Shaping a minibinder for a WYL domain-containing protein

The target is a WYL domain-containing protein from the Bacillaceae. Its binding site spans strands and a neighboring helical stretch, mixing aromatic, aliphatic and charged side chains.

Target sequence: MQAFAVVHPIIELDDCIIIEFLDETEPKDSRKYRLFLGKRTMQVSKLIVFRPTLESWQDITSMISPFYLASLRTKLLEQTADYMDKKDAIS

Starting binder sequence: MTEEEERGFERLLELPPEEQNRVAREAVEEVGIKEAVQDMRMGFQIRLAAAEDEEELEERKRRMREEVEELLKDPELRRAFQALVRAAQ

Here is the predicted structure of the unmutated complex.
Amino acid sequence: MQAFAVVHPIIELDDCIIIEFLDETEPKDSRKYRLFLGKRTMQVSKLIVFRPTLESWQDITSMISPFYLASLRTKLLEQTADYMDKKDAIS
Amino acid sequence: MTEEEERGFERLLELPPEEQNRVAREAVEEVGIKEAVQDMRMGFQIRLAAAEDEEELEERKRRMREEVEELLKDPELRRAFQALVRAAQ
């Protein structure tokens, strides 16, 4: 069962795509994550987390195995497709 | 959890990223690891990396232990977890 939930439509910049998500297993956690994908490659370039106590973003990419970064990307992209489908249906 | 599973759980949480990658590959190649177990381990790495201090880290580890205990109620998932424990040795 997936614990990470995309909270906004993807953020598209000139050279990258940003997926913002939350960890739903932390019921009182306001911690936001951002996954950066290269726009042409769709490969993970960076994963950062907002540290609410420190009020700053921290890059945690090197702390996560590449296998799991790729798995995270795939699961989040599936959610973004679902999110866009729901948005279109409403409109 | 058994004592071996407990030690394995603790070891799995402490592996550096390159070893986490190795363990995931070996378990998949040998026994066909269940997606639910891999999803759990992915989340563990991310949540541990996000901890701001040691107190929060230990609290997150405690919650992860509870999640593992629940997962192990399923015999097939328990076998997959035990394969990971063996690979981490």
């Amino acid at each position: 069962m997936q614990a990470f939930a995309v909270v906004h439509p993807i953020i598209e910049l000139d050279d990258c795509i940003i997926i913002e998500f939350l960890d739903e297993t932390e019921p009182k956690d306001s911690r936001k994550y951002r996954l950066f994908l290269g726009k042409r490659t769709m490969q993970v370039s960076k994963l950062i987390v907002f540290r609410p106590t420190l009020e700053s973003w921290q890059d945690i990419t090197s702390m996560i195995s590449p296998f799991y970064l790729a798995s995270l990307r795939t699961k989040l992209l599936e959610q973004t497709a679902d999110y866009m489908d729901k948005k279109d249906a409403i409109s | 959890m058994t004592e071996e599973e407990e030690r394995g759980f603790e070891r799995l949480l402490e592996l550096p990223p390159e070893e986490q990658n190795r363990v995931a590959r070996e378990a998949v190649e040998e026994v066909g690891i269940k997606e639910a177990v891999q999803d759990m381990r992915m989340g563990f790495q991310i949540r541990l990396a996000a901890a701001e201090d040691e107190e929060e880290l230990e609290e997150r580890k405690r919650r992860m232990r509870e999640e593992v205990e629940e997962l192990l109620k399923d015999p097939e998932l328990r076998r997959a977890f035990q394969a990971l424990v063996r690979a981490a040795q």

The 89-residue binder meets this site mainly through its third helix. Each variant is built from the running best and compared with it. All structures and outcomes are computed, and none has been confirmed by experiment.

The first variant combines Gln38Val, Arg47Ile, Ala49Phe and Ala50Asp in the third helix. Gln38 hydrogen-bonds to target Tyr68, Arg47 forms a salt bridge with target Asp23, and the alanines lie against target Ile60, Met63, Tyr33 and Val49. The predicted interaction is far weaker than that of the starting design, which is kept. No reliable pose emerges, and no single edit can be blamed.

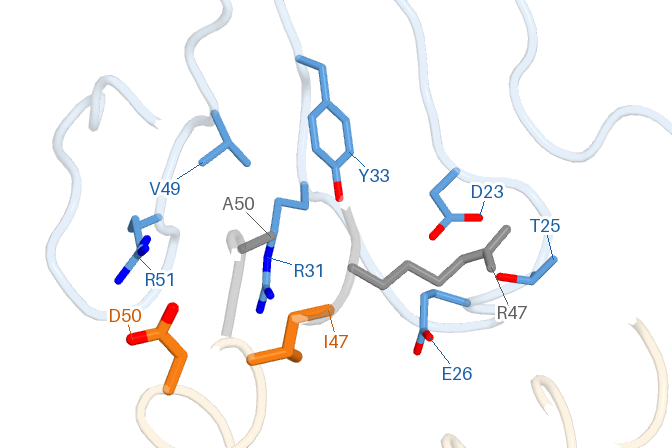
Ala50Asp and Arg47Ile, laid onto the earlier pose near target Asp23, Arg31 and Tyr33, with old side chains gray, new ones orange and target residues blue. The close-ups each come from a single predicted structure, whose polar contacts are dashed; the description keeps to bonds found in a majority of the models.

Arg41Met replaces a third-helix arginine that both hydrogen-bonds to target Tyr68 and rests against it. The binding prediction is a large gain, and this variant becomes the running best. Methionine keeps the packing without the hydrogen bond, suggesting that a flexible, uncharged chain suits the ring better than a charged one.

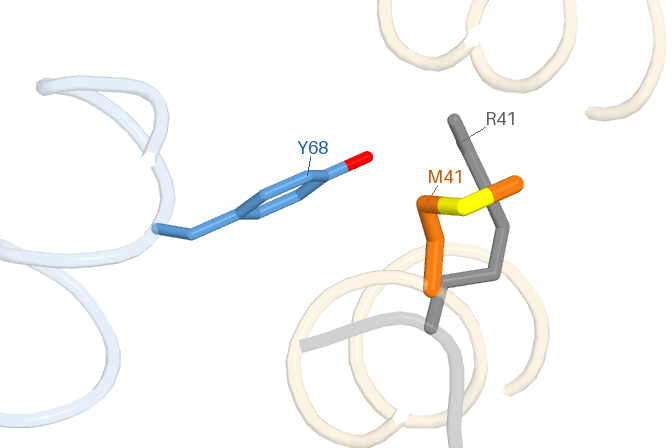
Arg41Met beside target Tyr68.

Met41Phe puts an aromatic ring in place of that methionine, which touches target Tyr68. The complex is predicted to form much less readily, so Met41 stays. Phenylalanine still meets Tyr68, but may be too rigid to settle as well against it.

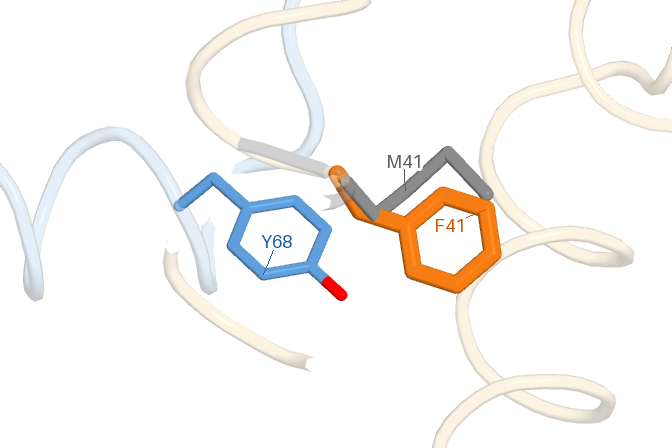
Met41Phe beside target Tyr68.

Ile46Leu alters a third-helix residue nestled among target Phe4, Tyr33, Ile64 and Leu72. The predicted outcome is a decline in binding, and Ile46 is retained. Leucine keeps these partners and adds a hydrogen bond from its backbone to Tyr33, while binder Arg47 loses its bond to target Thr25. The pocket may be sensitive to where the side chain branches.

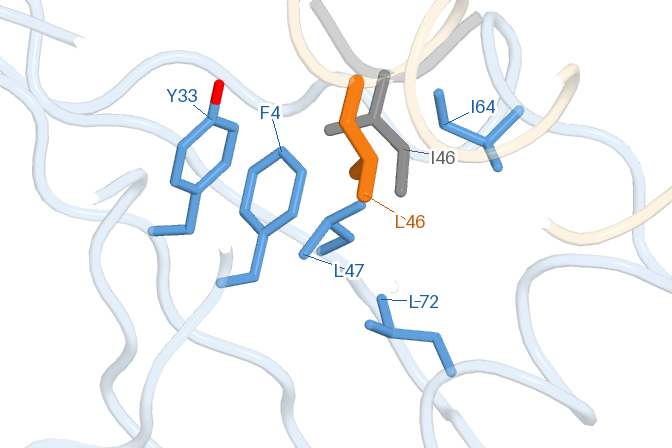
Ile46Leu among target Phe4, Tyr33, Leu47, Ile64 and Leu72.

Gln38Met, Ile46Ala, Ala49Leu and Ala50His come together. Gln38 now touches target Phe67, Ile46 fills its pocket, Ala49 meets target Ile60 and Met63, and Ala50 meets target Tyr33. The binder is expected to attach much less firmly, and the set is discarded. It has no dependable pose. Emptying the pocket while enlarging both alanines could spoil the fit, though the effects cannot be separated.

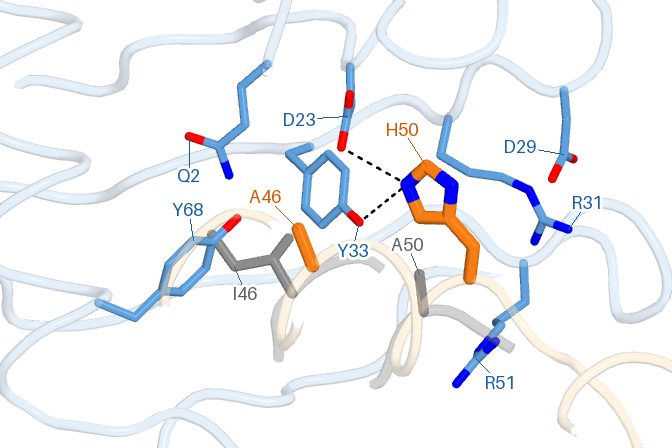
Ala50His and Ile46Ala near target Arg31, Tyr33 and Arg51.

Met41Trp offers a larger ring to target Tyr68, the methionine's partner. The modelled interaction is far weaker than that of the running best, which stands. Tryptophan touches Tyr68 as phenylalanine does, so the fault probably lies in the shape of the contact.

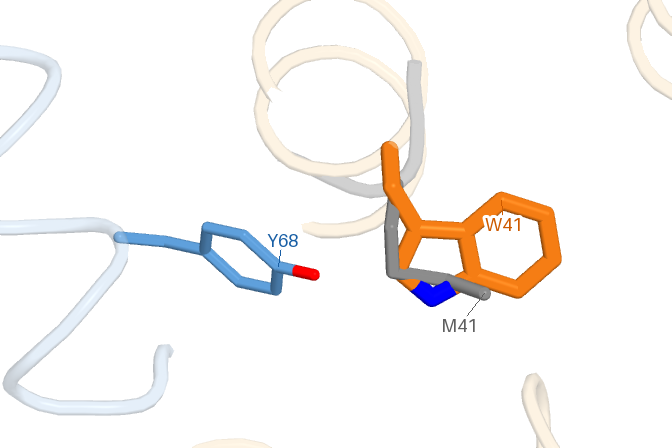
Met41Trp beside target Tyr68.

Met42Ser shortens the next residue along, which reaches target Phe4, Tyr68, Ser71, Leu72 and Lys75. The binding prediction is a large loss, so Met42 remains. Serine reaches only Tyr68, and binder Ile46 loses touch with Leu72. A short polar group seems to leave this largely nonpolar patch unfilled.

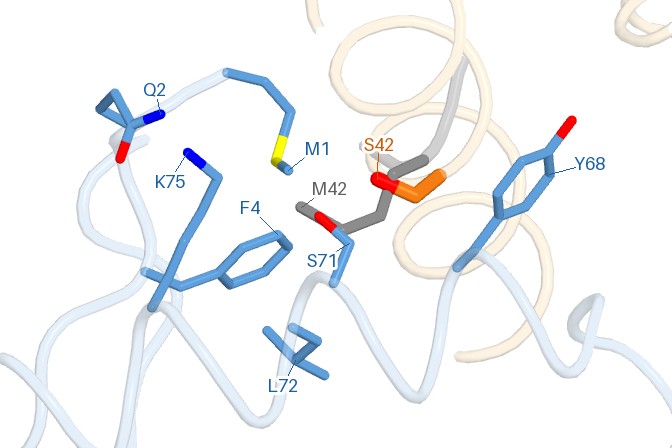
Met42Ser near target Phe4, Tyr68, Ser71, Leu72 and Lys75.

Ala50Ile enlarges a residue that sits against target Tyr33 and hydrogen-bonds through its backbone to target Arg31. The complex is predicted to form much less readily, and alanine is kept. Isoleucine preserves both contacts and adds packing with target Arg31 and Val49, yet binder Ile46 parts from target Leu72. The added bulk may prop the helix away from the pocket.

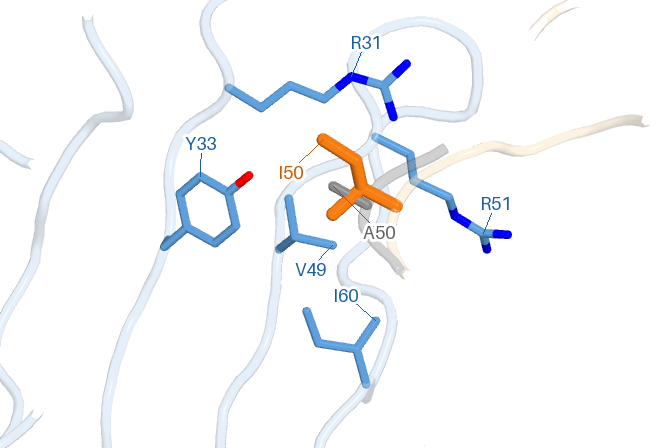
Ala50Ile near target Arg31, Tyr33 and Val49.

Ala49Trp enlarges the adjacent alanine, which lies against target Ile60 and Met63. The computed outcome is a steep decline in binding, and the edit is dropped. Tryptophan touches target Met63 and Ile64 but no longer Ile60, as though it cannot enter the space that the methyl group occupies.

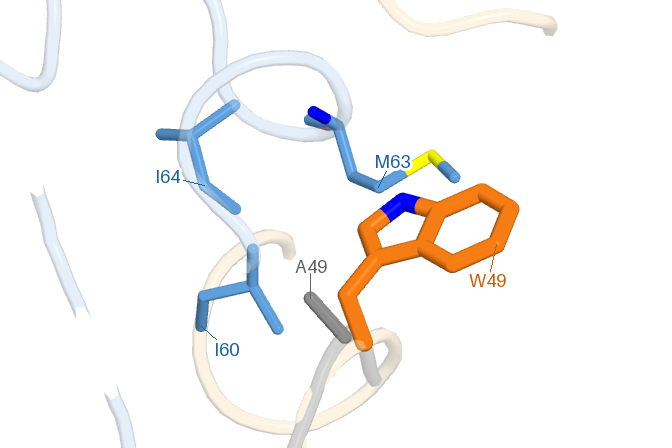
Ala49Trp near target Ile60, Met63 and Ile64.

Met42Asp places a negative charge where methionine spans target Phe4, Tyr68, Ser71, Leu72 and Lys75. The binder is expected to attach much less firmly, so Met42 again stays. Aspartate touches only Tyr68 and forms no salt bridge with Lys75. As with serine, the likely cost is lost nonpolar packing.

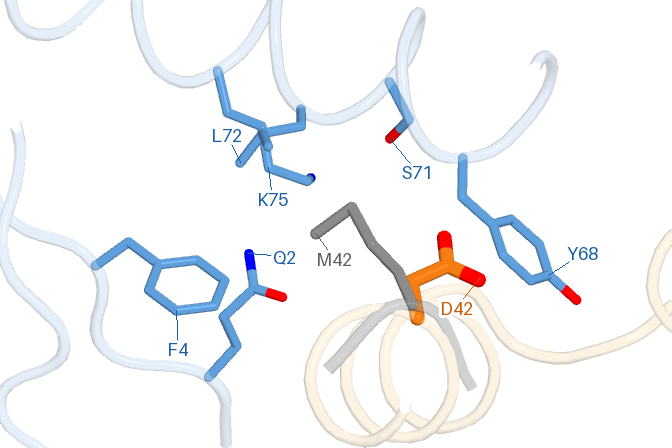
Met42Asp near target Phe4, Tyr68, Leu72 and Lys75.

Arg60Ile, in the binder's fourth helix, removes a salt bridge to target Glu26 along with a positive charge close to target Arg31. The predicted interaction is stronger than that of the running best, and the edit is carried forward. Isoleucine makes no lasting contact with the target, while binder Pro17 and Asn21 gain contacts along target Met63 to Ser65. Relief of repulsion from Arg31 may outweigh the lost salt bridge.

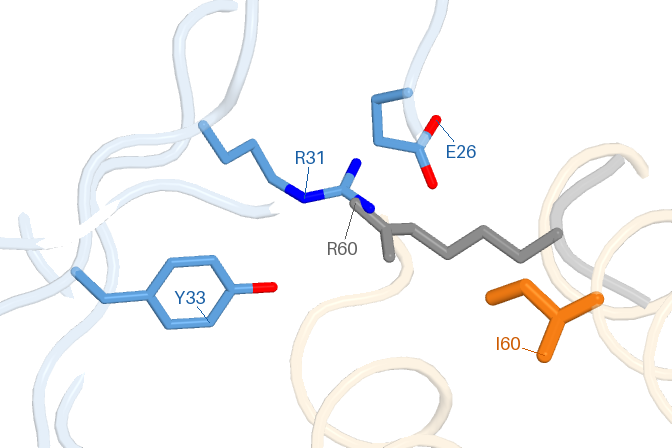
Arg60Ile near target Glu26, Arg31 and Tyr33.

Gln82Glu adds a charge in the fifth helix, at a position with no persistent target contact. The binding prediction is a loss, and Gln82 is retained. Glutamate also stays clear of the target. The contacts just gained by binder Pro17 and Asn21 disappear, but nothing at the edited position explains why.

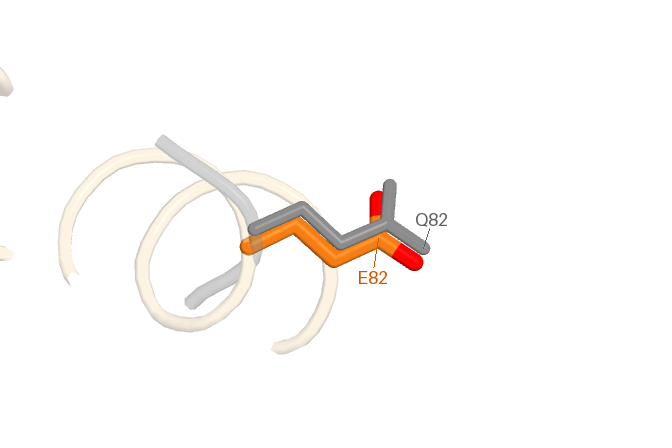
Gln82Glu, with the old binder laid onto the new pose and no target residue close enough to draw.

Met41Tyr sets a hydroxyl-bearing ring where methionine meets target Tyr68. The complex is predicted to form much less readily, and methionine is kept. Tyrosine maintains that contact, but binder Val28 and Gln38 leave target Phe67. With phenylalanine and tryptophan faring similarly, the position appears to disfavor bulky, rigid rings.

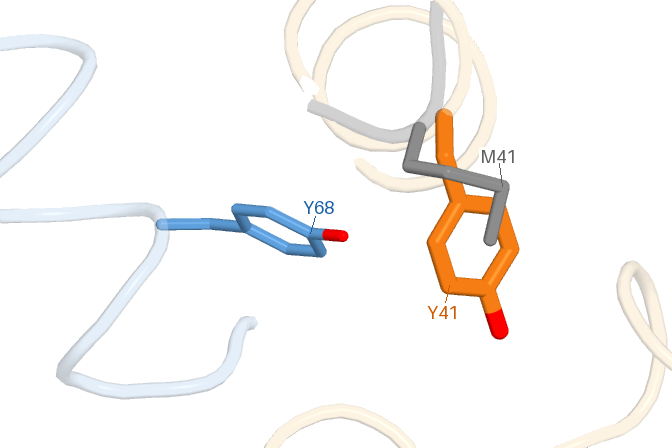
Met41Tyr beside target Tyr68.

Ile46Arg brings a long, charged chain to the position enclosed by target Phe4, Tyr33, Ile64 and Leu72. The predicted outcome is a sharp decline in binding, so Ile46 stays. No trustworthy pose is found, plausibly because this hydrophobic pocket accommodates neither the length nor the charge.

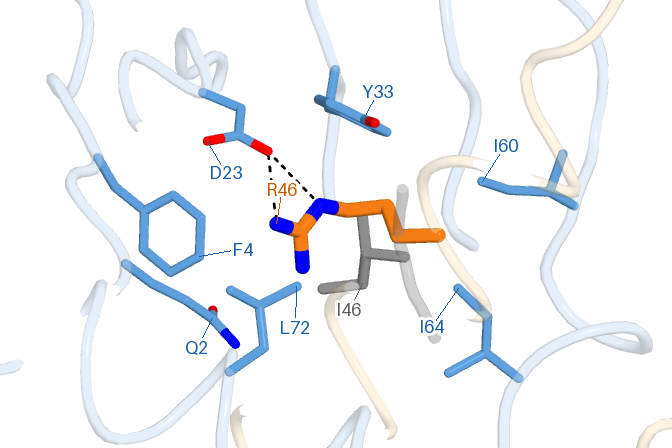
Ile46Arg near target Phe4, Tyr33, Ile64 and Leu72.

Val28Ile, Ile33Leu, Glu35Asp and Phe44Tyr are made together. Val28, in the second helix, touches target Phe67, and Glu35, in the third, forms a salt bridge with target Lys75. Neither Ile33, in the loop between them, nor Phe44 steadily contacts the target. The binder is expected to attach more firmly, and all four edits enter the running best. Ile28 and Leu33 both meet Phe67, Asp35 gives up the salt bridge, and Tyr44 remains out of contact. Binder Gln38 also gains a hydrogen bond to target Ser71. Better coverage of Phe67 is a plausible cause, although no edit is tested alone.

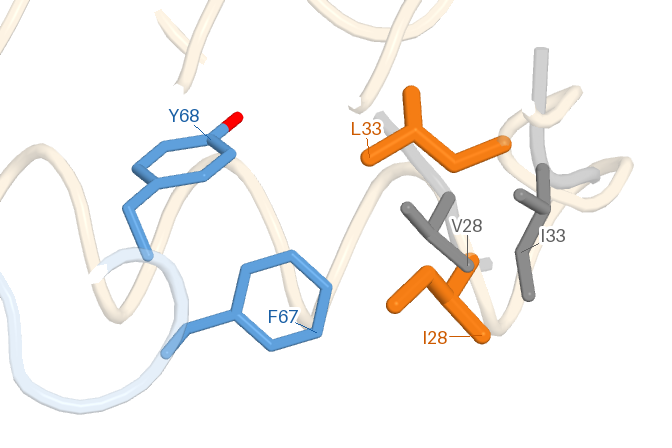
Val28Ile and Ile33Leu near target Phe67 and Tyr68.

Gln38Val changes the residue that now touches target Phe67 and hydrogen-bonds to target Ser71. The modelled interaction roughly matches that of the running best, which keeps Gln38. Valine lies against Phe67 and target Tyr68, so new packing may offset the missing hydrogen bond.

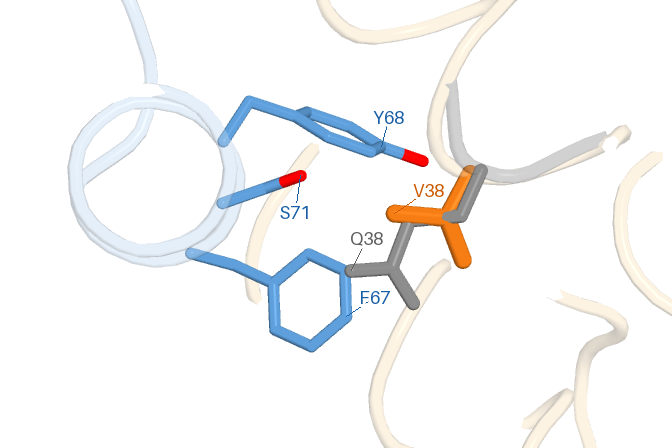
Gln38Val near target Phe67, Tyr68 and Ser71.

Glu52Ala trims a residue in the loop after the third helix that forms salt bridges with target Arg31 and Arg51. The binding prediction is essentially no change, and Glu52 is left in place. Alanine only grazes those arginines. The salt bridges seem to contribute little, perhaps because water competes for the charges.

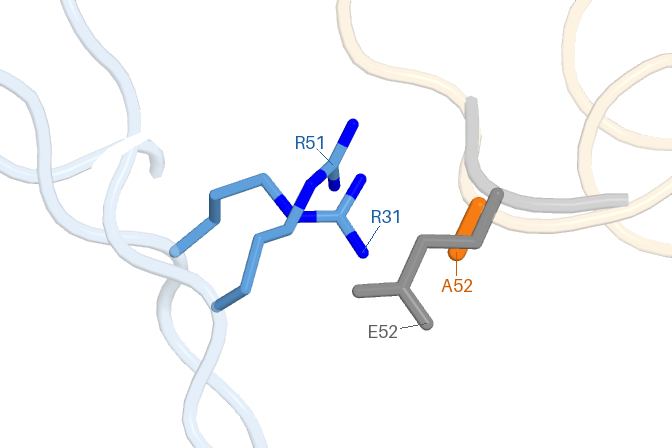
Glu52Ala near target Arg31 and Arg51.

The best design overall carries Val28Ile, Ile33Leu, Glu35Asp, Arg41Met, Phe44Tyr and Arg60Ile. It has a confidently modelled interface and is predicted to bind far better than the starting design.

Final binder sequence: MTEEEERGFERLLELPPEEQNRVAREAIEEVGLKDAVQDMMMGYQIRLAAAEDEEELEEIKRRMREEVEELLKDPELRRAFQALVRAAQ

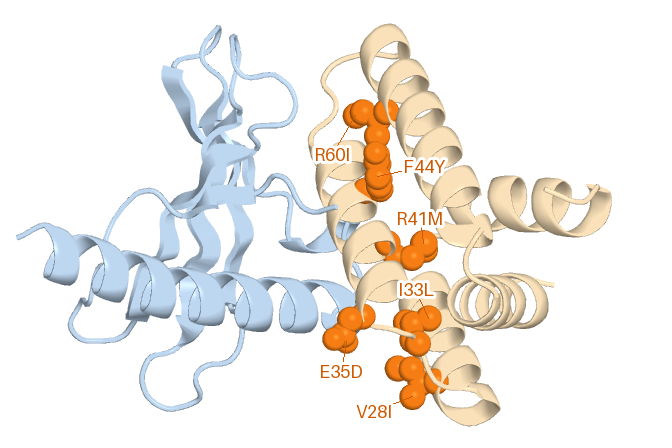
The final complex, with the target pale blue, the binder pale orange and side chains that differ from the start as orange spheres.

For this target, the predictions favor a closely fitted nonpolar face on the binder's third helix. They prefer methionine at 41 against target Tyr68, methionine at 42 across target Phe4, Tyr68 and Leu72, and isoleucine at 46 in the pocket lined by target Phe4, Tyr33, Ile64 and Leu72. Small side chains suit binder positions 49 and 50. Aliphatic residues at 28 and 33 may help by covering target Phe67, and isoleucine is preferred to arginine at 60, near target Arg31. Binder Arg47 retains its salt bridge to target Asp23 but is never tested alone, while position 38 tolerates valine and 52 tolerates alanine.

The predictions disfavor arginine or aromatic rings at binder position 41, short polar residues at 42, arginine or even leucine at 46, bulk at 49 and 50, and glutamate at 82. Throughout, a side chain's fit appears to matter more than simply adding contacts.